# Minibinder variants against a bacterial ubiquinol-cytochrome c chaperone domain-containing protein

The target was a ubiquinol-cytochrome c chaperone domain-containing protein from bacteria.

Target sequence: MSILRRLFPERDQRAPYRPLYDAIVAEARQPAWYLEGGAPDTVDGRFDMVALVLALVLIRLEAEGVPGRLPSTLLTELFVDDMDGQLRQIGVGDVVVGKHVGRMMSALGGRISAYRAALADGGPLADALGRNLWRGAPPADTGPAEARVRALYAALAAMPADALYAGGMPRL

Starting binder: SEEKKEILKALAGFFIFVVYQQDEKLYKEFTKEYNESETPEEIIALIRKFSEKSPELKELGERILKRYEEA

The predicted pose of the binder on its target:
Amino acid sequence: MSILRRLFPERDQRAPYRPLYDAIVAEARQPAWYLEGGAPDTVDGRFDMVALVLALVLIRLEAEGVPGRLPSTLLTELFVDDMDGQLRQIGVGDVVVGKHVGRMMSALGGRISAYRAALADGGPLADALGRNLWRGAPPADTGPAEARVRALYAALAAMPADALYAGGMPRL
Amino acid sequence: SEEKKEILKALAGFFIFVVYQQDEKLYKEFTKEYNESETPEEIIALIRKFSEKSPELKELGERILKRYEEA
């Protein structure tokens, strides 16, 4: 039984947010993040990329106030379910899956805070990426990843929430 | 057991995110203490402590501890 079903065993409220979650994953899979952006093409690096794009969407949903809270929670549950499922597909056992998911979930709030601070104040985005995407091994040129994060942040700010929920993630 | 401890850590991950959603300062306090916790008893005590910060955290904390006991 997945971790998610242990806490929220009958939660069908996530289905309406599947299109947006799929769009988050699609953006996180864009080759530009790996080829120019320096994202590690590893299991951890791919989950860190999904977490980054998710964080940008969650930051966008903060502008909605209270109405954005349930969608934000449900998107995060879809992320947990995705991690759980993908790890199991490659043969990772229940204990190790729980460890990976738990570590990501315990860190997610801090990642969101770091990205928000860097983006809101024009702060050192490379530092936030260094900790949370590159895990201390940044590429020689951090500019491409920074530029793409800032472009996605700005494009998300311009989108109506209803368009996002329908899976209308900006194309860069 | 090690399996049960790792299940508790996974369940605690959800608790930590809900703490974040309610209060970012409280989240920083929790994660600092959580990162120094090593035993299931320490993690349980931490969840109980922070469960008292809101009715939502109380309900989630009780659900987590019940699931842990059932594992």

All structures were computed, and each mutation's effect was inferred from a model's assessment of the interface rather than measured.

## Trial 1: Glu6→Arg + Glu24→Ala

This pair was predicted to be harmful relative to the starting binder, our initial reference, or best design so far. Binder Glu6 had rested against target Val95 and Lys99, while binder Glu24 had hydrogen-bonded to target Ser113 and formed a salt bridge with Arg116. The variant could not be placed reliably. Charge repulsion near target Lys99 and the removal of the bonding glutamate were both plausible causes.

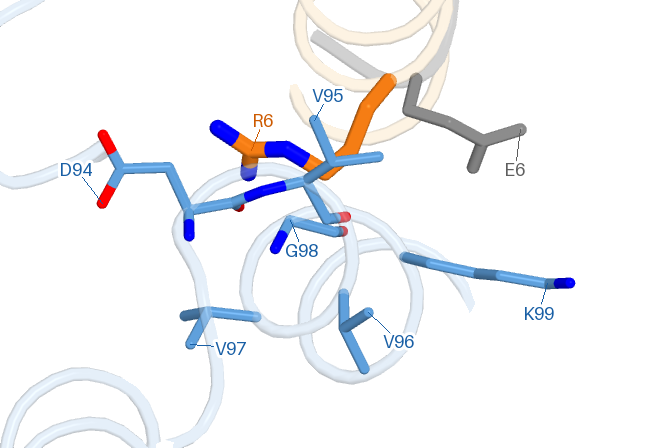
Glu6→Arg overlaid on the reference pose, with the old side chain gray, the new one orange and target Asp94 through Lys99 blue. Each close-up shows one of several predicted models, with close polar atoms joined by dashes; the text counts only contacts that most of the models share.

## Trial 2: Ala10→Glu + Ala71→Leu

The predicted effect was negative. Binder Ala10 had packed against target Ile3 and Gly98, whereas the binder's terminal Ala71 had only grazed target Arg6. With no dependable model of the complex, the added charge and the larger terminal residue could not be judged separately.

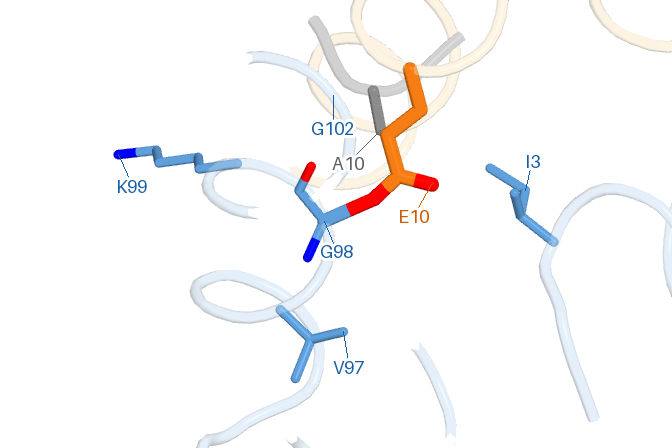
Ala10→Glu beside target Ile3, Gly98 and Gly102.

## Trial 3: Ala10→Trp

Tryptophan was expected to reduce affinity. No clear binding arrangement emerged, but its rigid double ring may have fitted poorly where the binder's alanine had met target Ile3 and Gly98. The starting binder remained the reference.

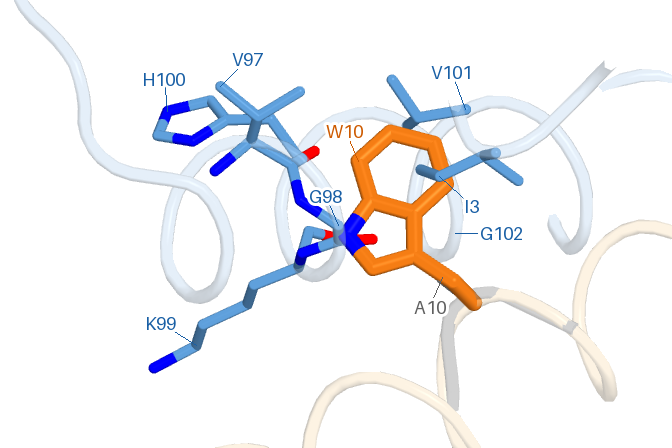
Ala10→Trp overlaid on the reference pose, near target Ile3, Gly98 and Val101.

## Trial 4: Lys9→Arg + Phe14→Tyr

These mutations were expected to help, and both entered the reference. Binder position 9 merely brushed target Gly102 before and after. Binder Phe14 had leaned on target Leu7, whereas tyrosine packed against target Leu4 and Glu77 and hydrogen-bonded to the latter. A hydroxyl suits a carboxylate partner, which offered a plausible explanation, although neither mutation was tested alone.

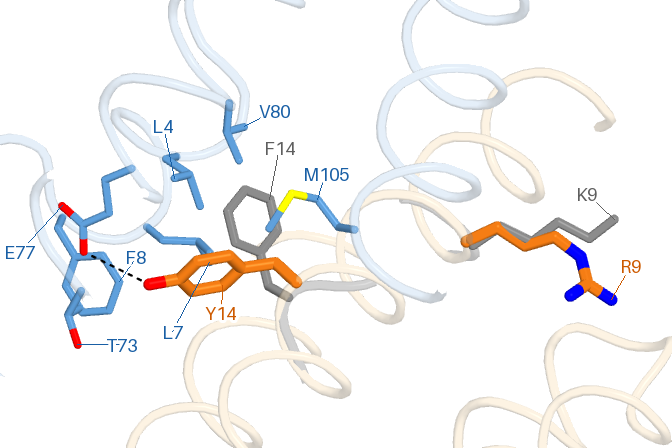
Lys9→Arg + Phe14→Tyr, with target Leu4, Leu7 and Glu77.

## Trial 5: Glu6→Asp + Ala10→Glu

This combination was expected to enhance affinity greatly, and it became the reference. Binder Glu6 had touched target Val95. The shorter aspartate packed against target Val95, Val96 and Gly98 and hydrogen-bonded to the backbone of Val97, Gly98 and Lys99, presumably because its carboxylate sat at a suitable distance from those amides.

Binder Glu10 kept alanine's contacts with target Gly98 and Val101 and reached Ile3 and Asp84, despite sharing the latter's charge. Elsewhere, binder Glu2, Arg9 and Tyr20 gained contacts with target Val95, Lys99 and Ser113, respectively, while binder Glu24 lost its salt bridge to target Arg116. Given trial 2, the value of Ala10→Glu may have depended on the accompanying residues.

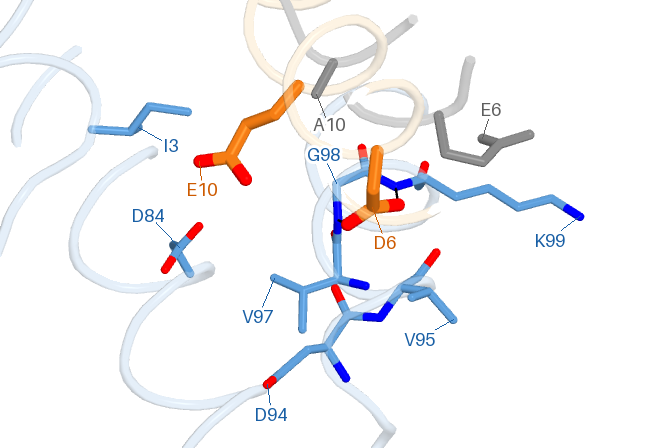
Glu6→Asp + Ala10→Glu near target Asp84, Val97, Gly98 and Lys99.

## Trial 6: Leu11→Phe + Arg63→Glu

The pair was predicted to be very harmful. Binder Leu11 had contacted target Ile3. Binder Arg63, on the fourth helix, had lain against target Leu7 and Phe8, bonded to the Leu7 backbone and formed a salt bridge with the target's own Glu10. The variant's placement was uncertain; charge reversal probably spoiled that pairing, though the bulkier phenylalanine could also have contributed.

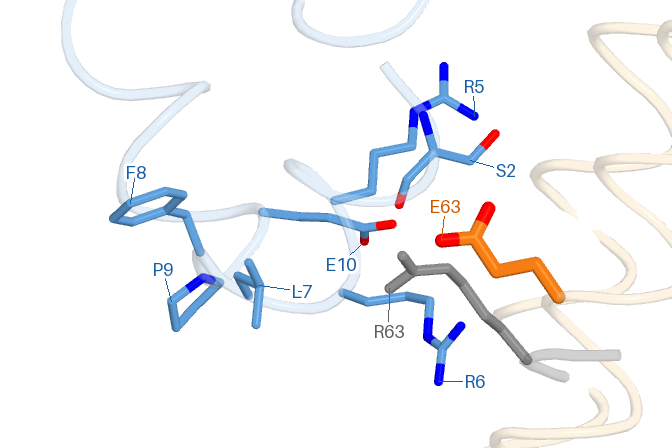
Arg63→Glu beside target Leu7, Phe8 and Glu10.

## Trial 7: Glu10→Tyr + Arg67→Lys

Here the predicted effect was strongly negative. Binder Tyr10 replaced the like-charge encounter with a hydrogen bond to target Asp84 and added packing against Leu4 and Val80. Binder Lys67 kept contact with target Leu7 but not Arg6. Although binder Glu24 regained its salt bridge, binder Asp6 and Tyr20 lost hydrogen bonds to target Val97 and Ser113, respectively. Those losses may have outweighed the attractive local chemistry.

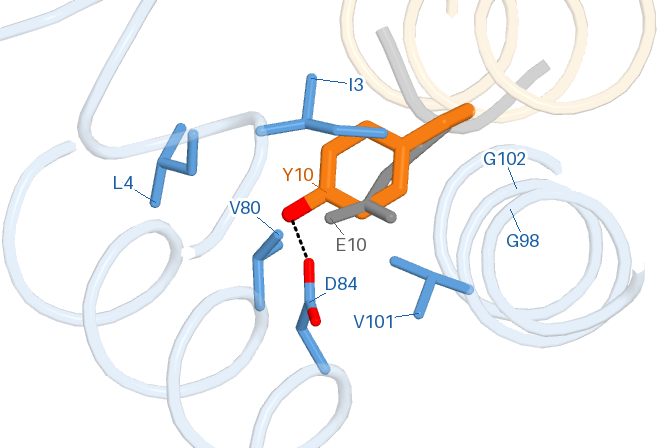
Glu10→Tyr among target Leu4, Val80 and Asp84.

## Trial 8: Glu2→Asp + Gly13→Asn

Together, these were expected to hurt badly. Binder Glu2 had rested on target Val95, and binder Gly13 had lightly touched target Gly102, Met105 and Ser106. No trustworthy complex resulted. Since glycine lets helices approach closely, asparagine may have crowded them, but shortening the glutamate remained another possible cause.

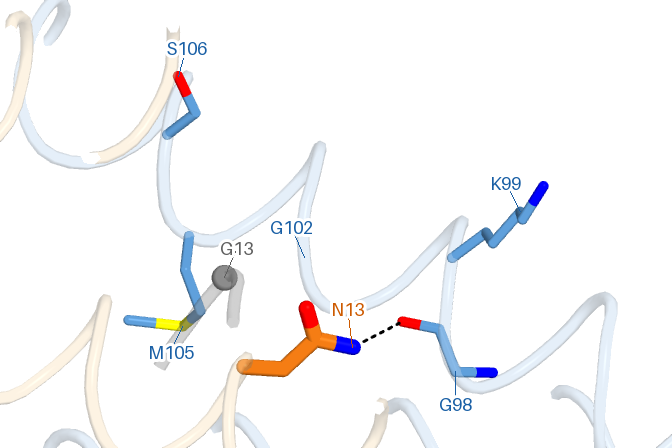
Gly13→Asn facing target Gly102, Met105 and Ser106.

## Trial 9: Ile7→Val + Glu10→Ala

Trimming both side chains was expected to reduce affinity sharply. Binder Ile7 and Glu10 had each packed against target Ile3, so the smaller residues may have left it poorly covered. The model offered no settled arrangement in which to check this.

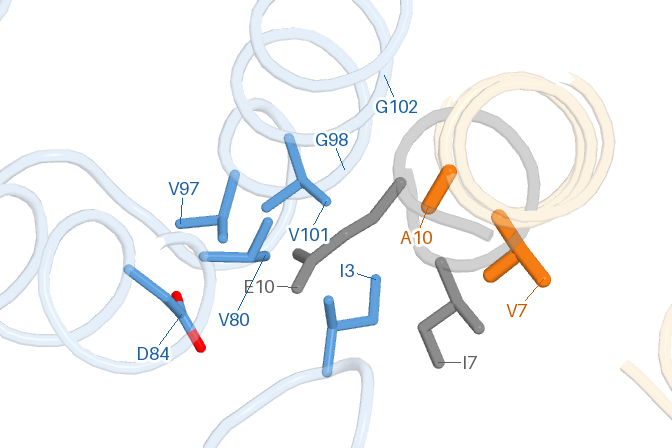
Ile7→Val + Glu10→Ala, with target Ile3, Asp84 and Val101.

## Trial 10: Glu10→Lys + Tyr20→Met

These substitutions were predicted to be highly harmful. Lysine might have complemented target Asp84, but the binder found no convincing position. Binder Tyr20 had covered target Gly109 and Ile112 and hydrogen-bonded to Ser113 and Arg116. Methionine lacks both ring and hydroxyl, which could have explained part of the decline.

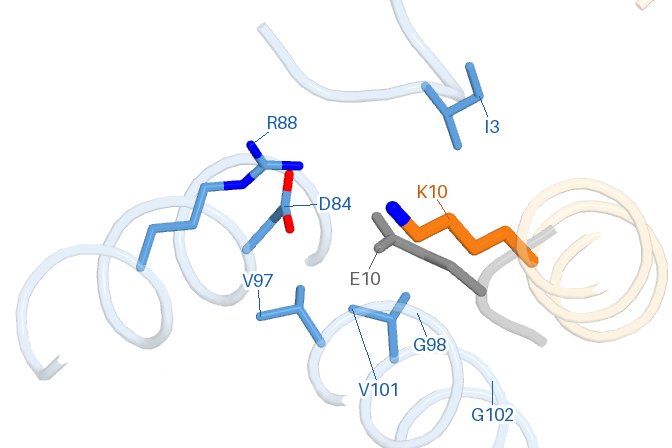
Glu10→Lys near target Ile3, Asp84 and Arg88.

## Trial 11: Glu10→Ala + Phe17→Tyr

A large negative effect was predicted. Binder Ala10 no longer reached target Asp84. Binder Tyr17 retained target Thr76, Met105 and Leu108 but lost Gly109 and Ile112, suggesting that a hydroxyl suited this mostly nonpolar patch poorly. As in trial 7, the hydrogen bonds from binder Asp6 to target Val97 and binder Tyr20 to target Ser113 disappeared. Binder Leu60 also left target Phe8.

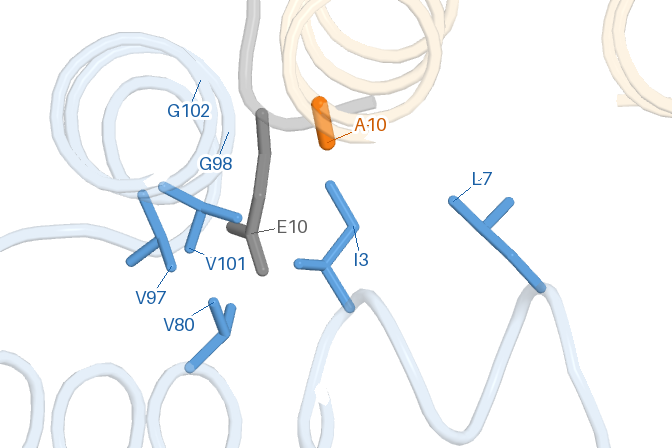
Glu10→Ala beside target Ile3, Gly98 and Val101.

## Trial 12: Arg9→Lys + Glu10→Ala

Restoring these two starting residues was expected to hurt considerably. Binder Arg9 had packed against target Lys99, and binder Glu10 had spanned target Ile3, Asp84, Gly98 and Val101. The variant lacked a reliable bound position despite retaining binder Asp6, suggesting that the aspartate needed support from one or both neighbors.

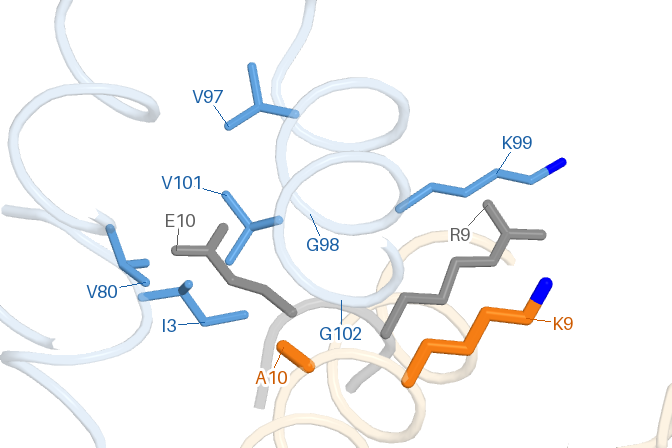
Arg9→Lys + Glu10→Ala, with target Ile3, Lys99 and Val101.

## Trial 13: Asp6→Ser + Glu10→Tyr

This pair was predicted to be harmless but offered no clear gain, so the reference stood. Binder Ser6 touched target Val95 and bonded to the backbone of Asp94 instead of Val97 through Lys99. Binder Tyr10 again hydrogen-bonded to target Asp84, and binder Glu24 recovered its salt bridge, while binder Glu2, Arg9 and Arg67 lost packing. Set beside trial 7, this suggested that tyrosine was acceptable in the right company.

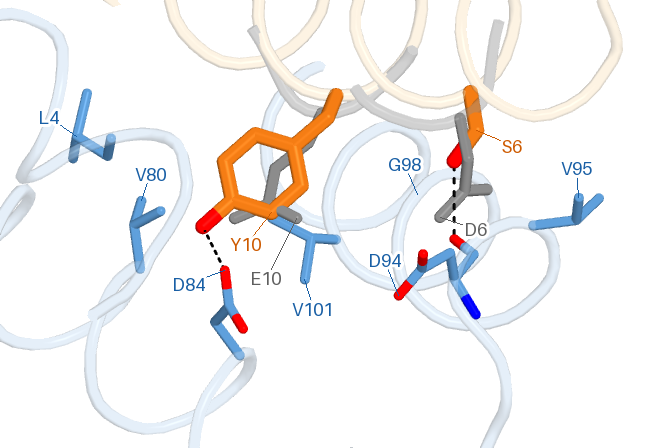
Asp6→Ser + Glu10→Tyr near target Asp84, Asp94 and Val95.

## Trial 14: Arg9→Phe

This single mutation was expected to reduce affinity substantially. Arginine had packed against target Lys99, whereas phenylalanine only skimmed Gly98, Lys99 and Gly102. Binder Tyr34 gained contact with target Ser106, but binder Asp6 and Gln21 lost hydrogen bonds to target Val97 and Thr73, respectively. A long, flexible side chain apparently suited this site better than a ring.

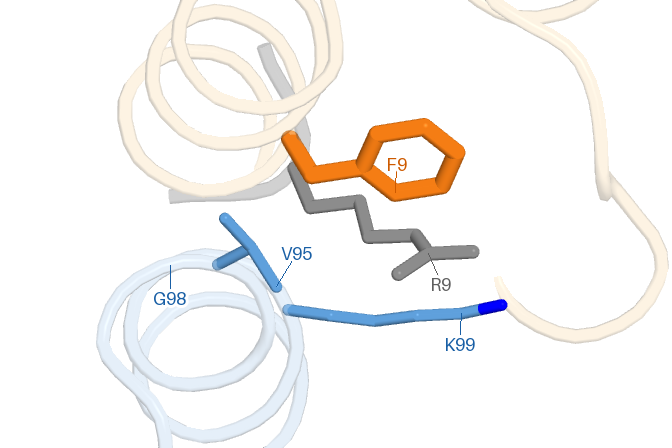
Arg9→Phe beside target Val95, Gly98 and Lys99.

## Trial 15: Leu60→Asp

Aspartate was predicted to be severely harmful. Binder Leu60 had nestled against target Phe8, and the variant could not be positioned with confidence. A short, charged side chain was probably a poor partner for that nonpolar ring.

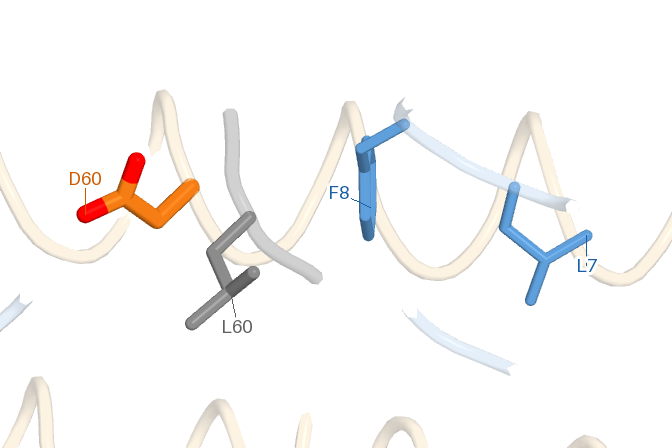
Leu60→Asp next to target Leu7 and Phe8.

## Trial 16: Phe30→Ile

The predicted effect was positive, and the mutation was kept. Neither residue at this position on the binder's second helix touched the target consistently, so the contacts did not explain the gain.

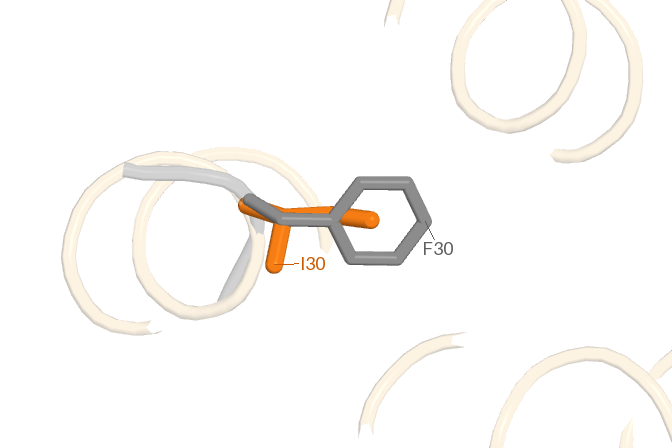
Phe30→Ile, with no target residue close enough to be drawn.

## Glu6→Asp + Lys9→Arg + Ala10→Glu + Phe14→Tyr + Phe30→Ile

The best design carried these mutations, which together were expected to enhance affinity greatly over the start.

Final binder: SEEKKDILRELAGYFIFVVYQQDEKLYKEITKEYNESETPEEIIALIRKFSEKSPELKELGERILKRYEEA

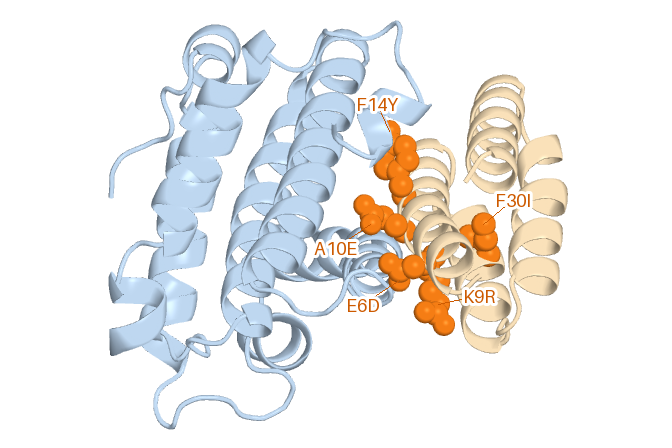
The final complex, with the target pale blue, the binder pale orange and side chains that differ from the start as orange spheres.

Along the binder's first helix, the predictions favored Asp6 against the target's Val97–Lys99 backbone, supported by Arg9 and Glu10, with Ser6 plus Tyr10 a comparable alternative. They favored aromatics matched to their surroundings: binder Tyr14 beside target Glu77, binder Phe17 on target Met105 and Leu108, and binder Tyr20 at target Ser113 and Arg116. Beyond that helix, binder Tyr27 bonded to the target backbone, nonpolar binder Leu60 covered target Phe8, and positive binder Arg63 paired with target Glu10.

In the binder, the predictions disfavored phenylalanine at 9, tryptophan at 10 and aspartate at 60. With less certainty, because the mutations came in pairs, they also argued against returning to Ala10, enlarging Gly13, adding a hydroxyl to Phe17, replacing Tyr20 or reversing the charge of Arg63.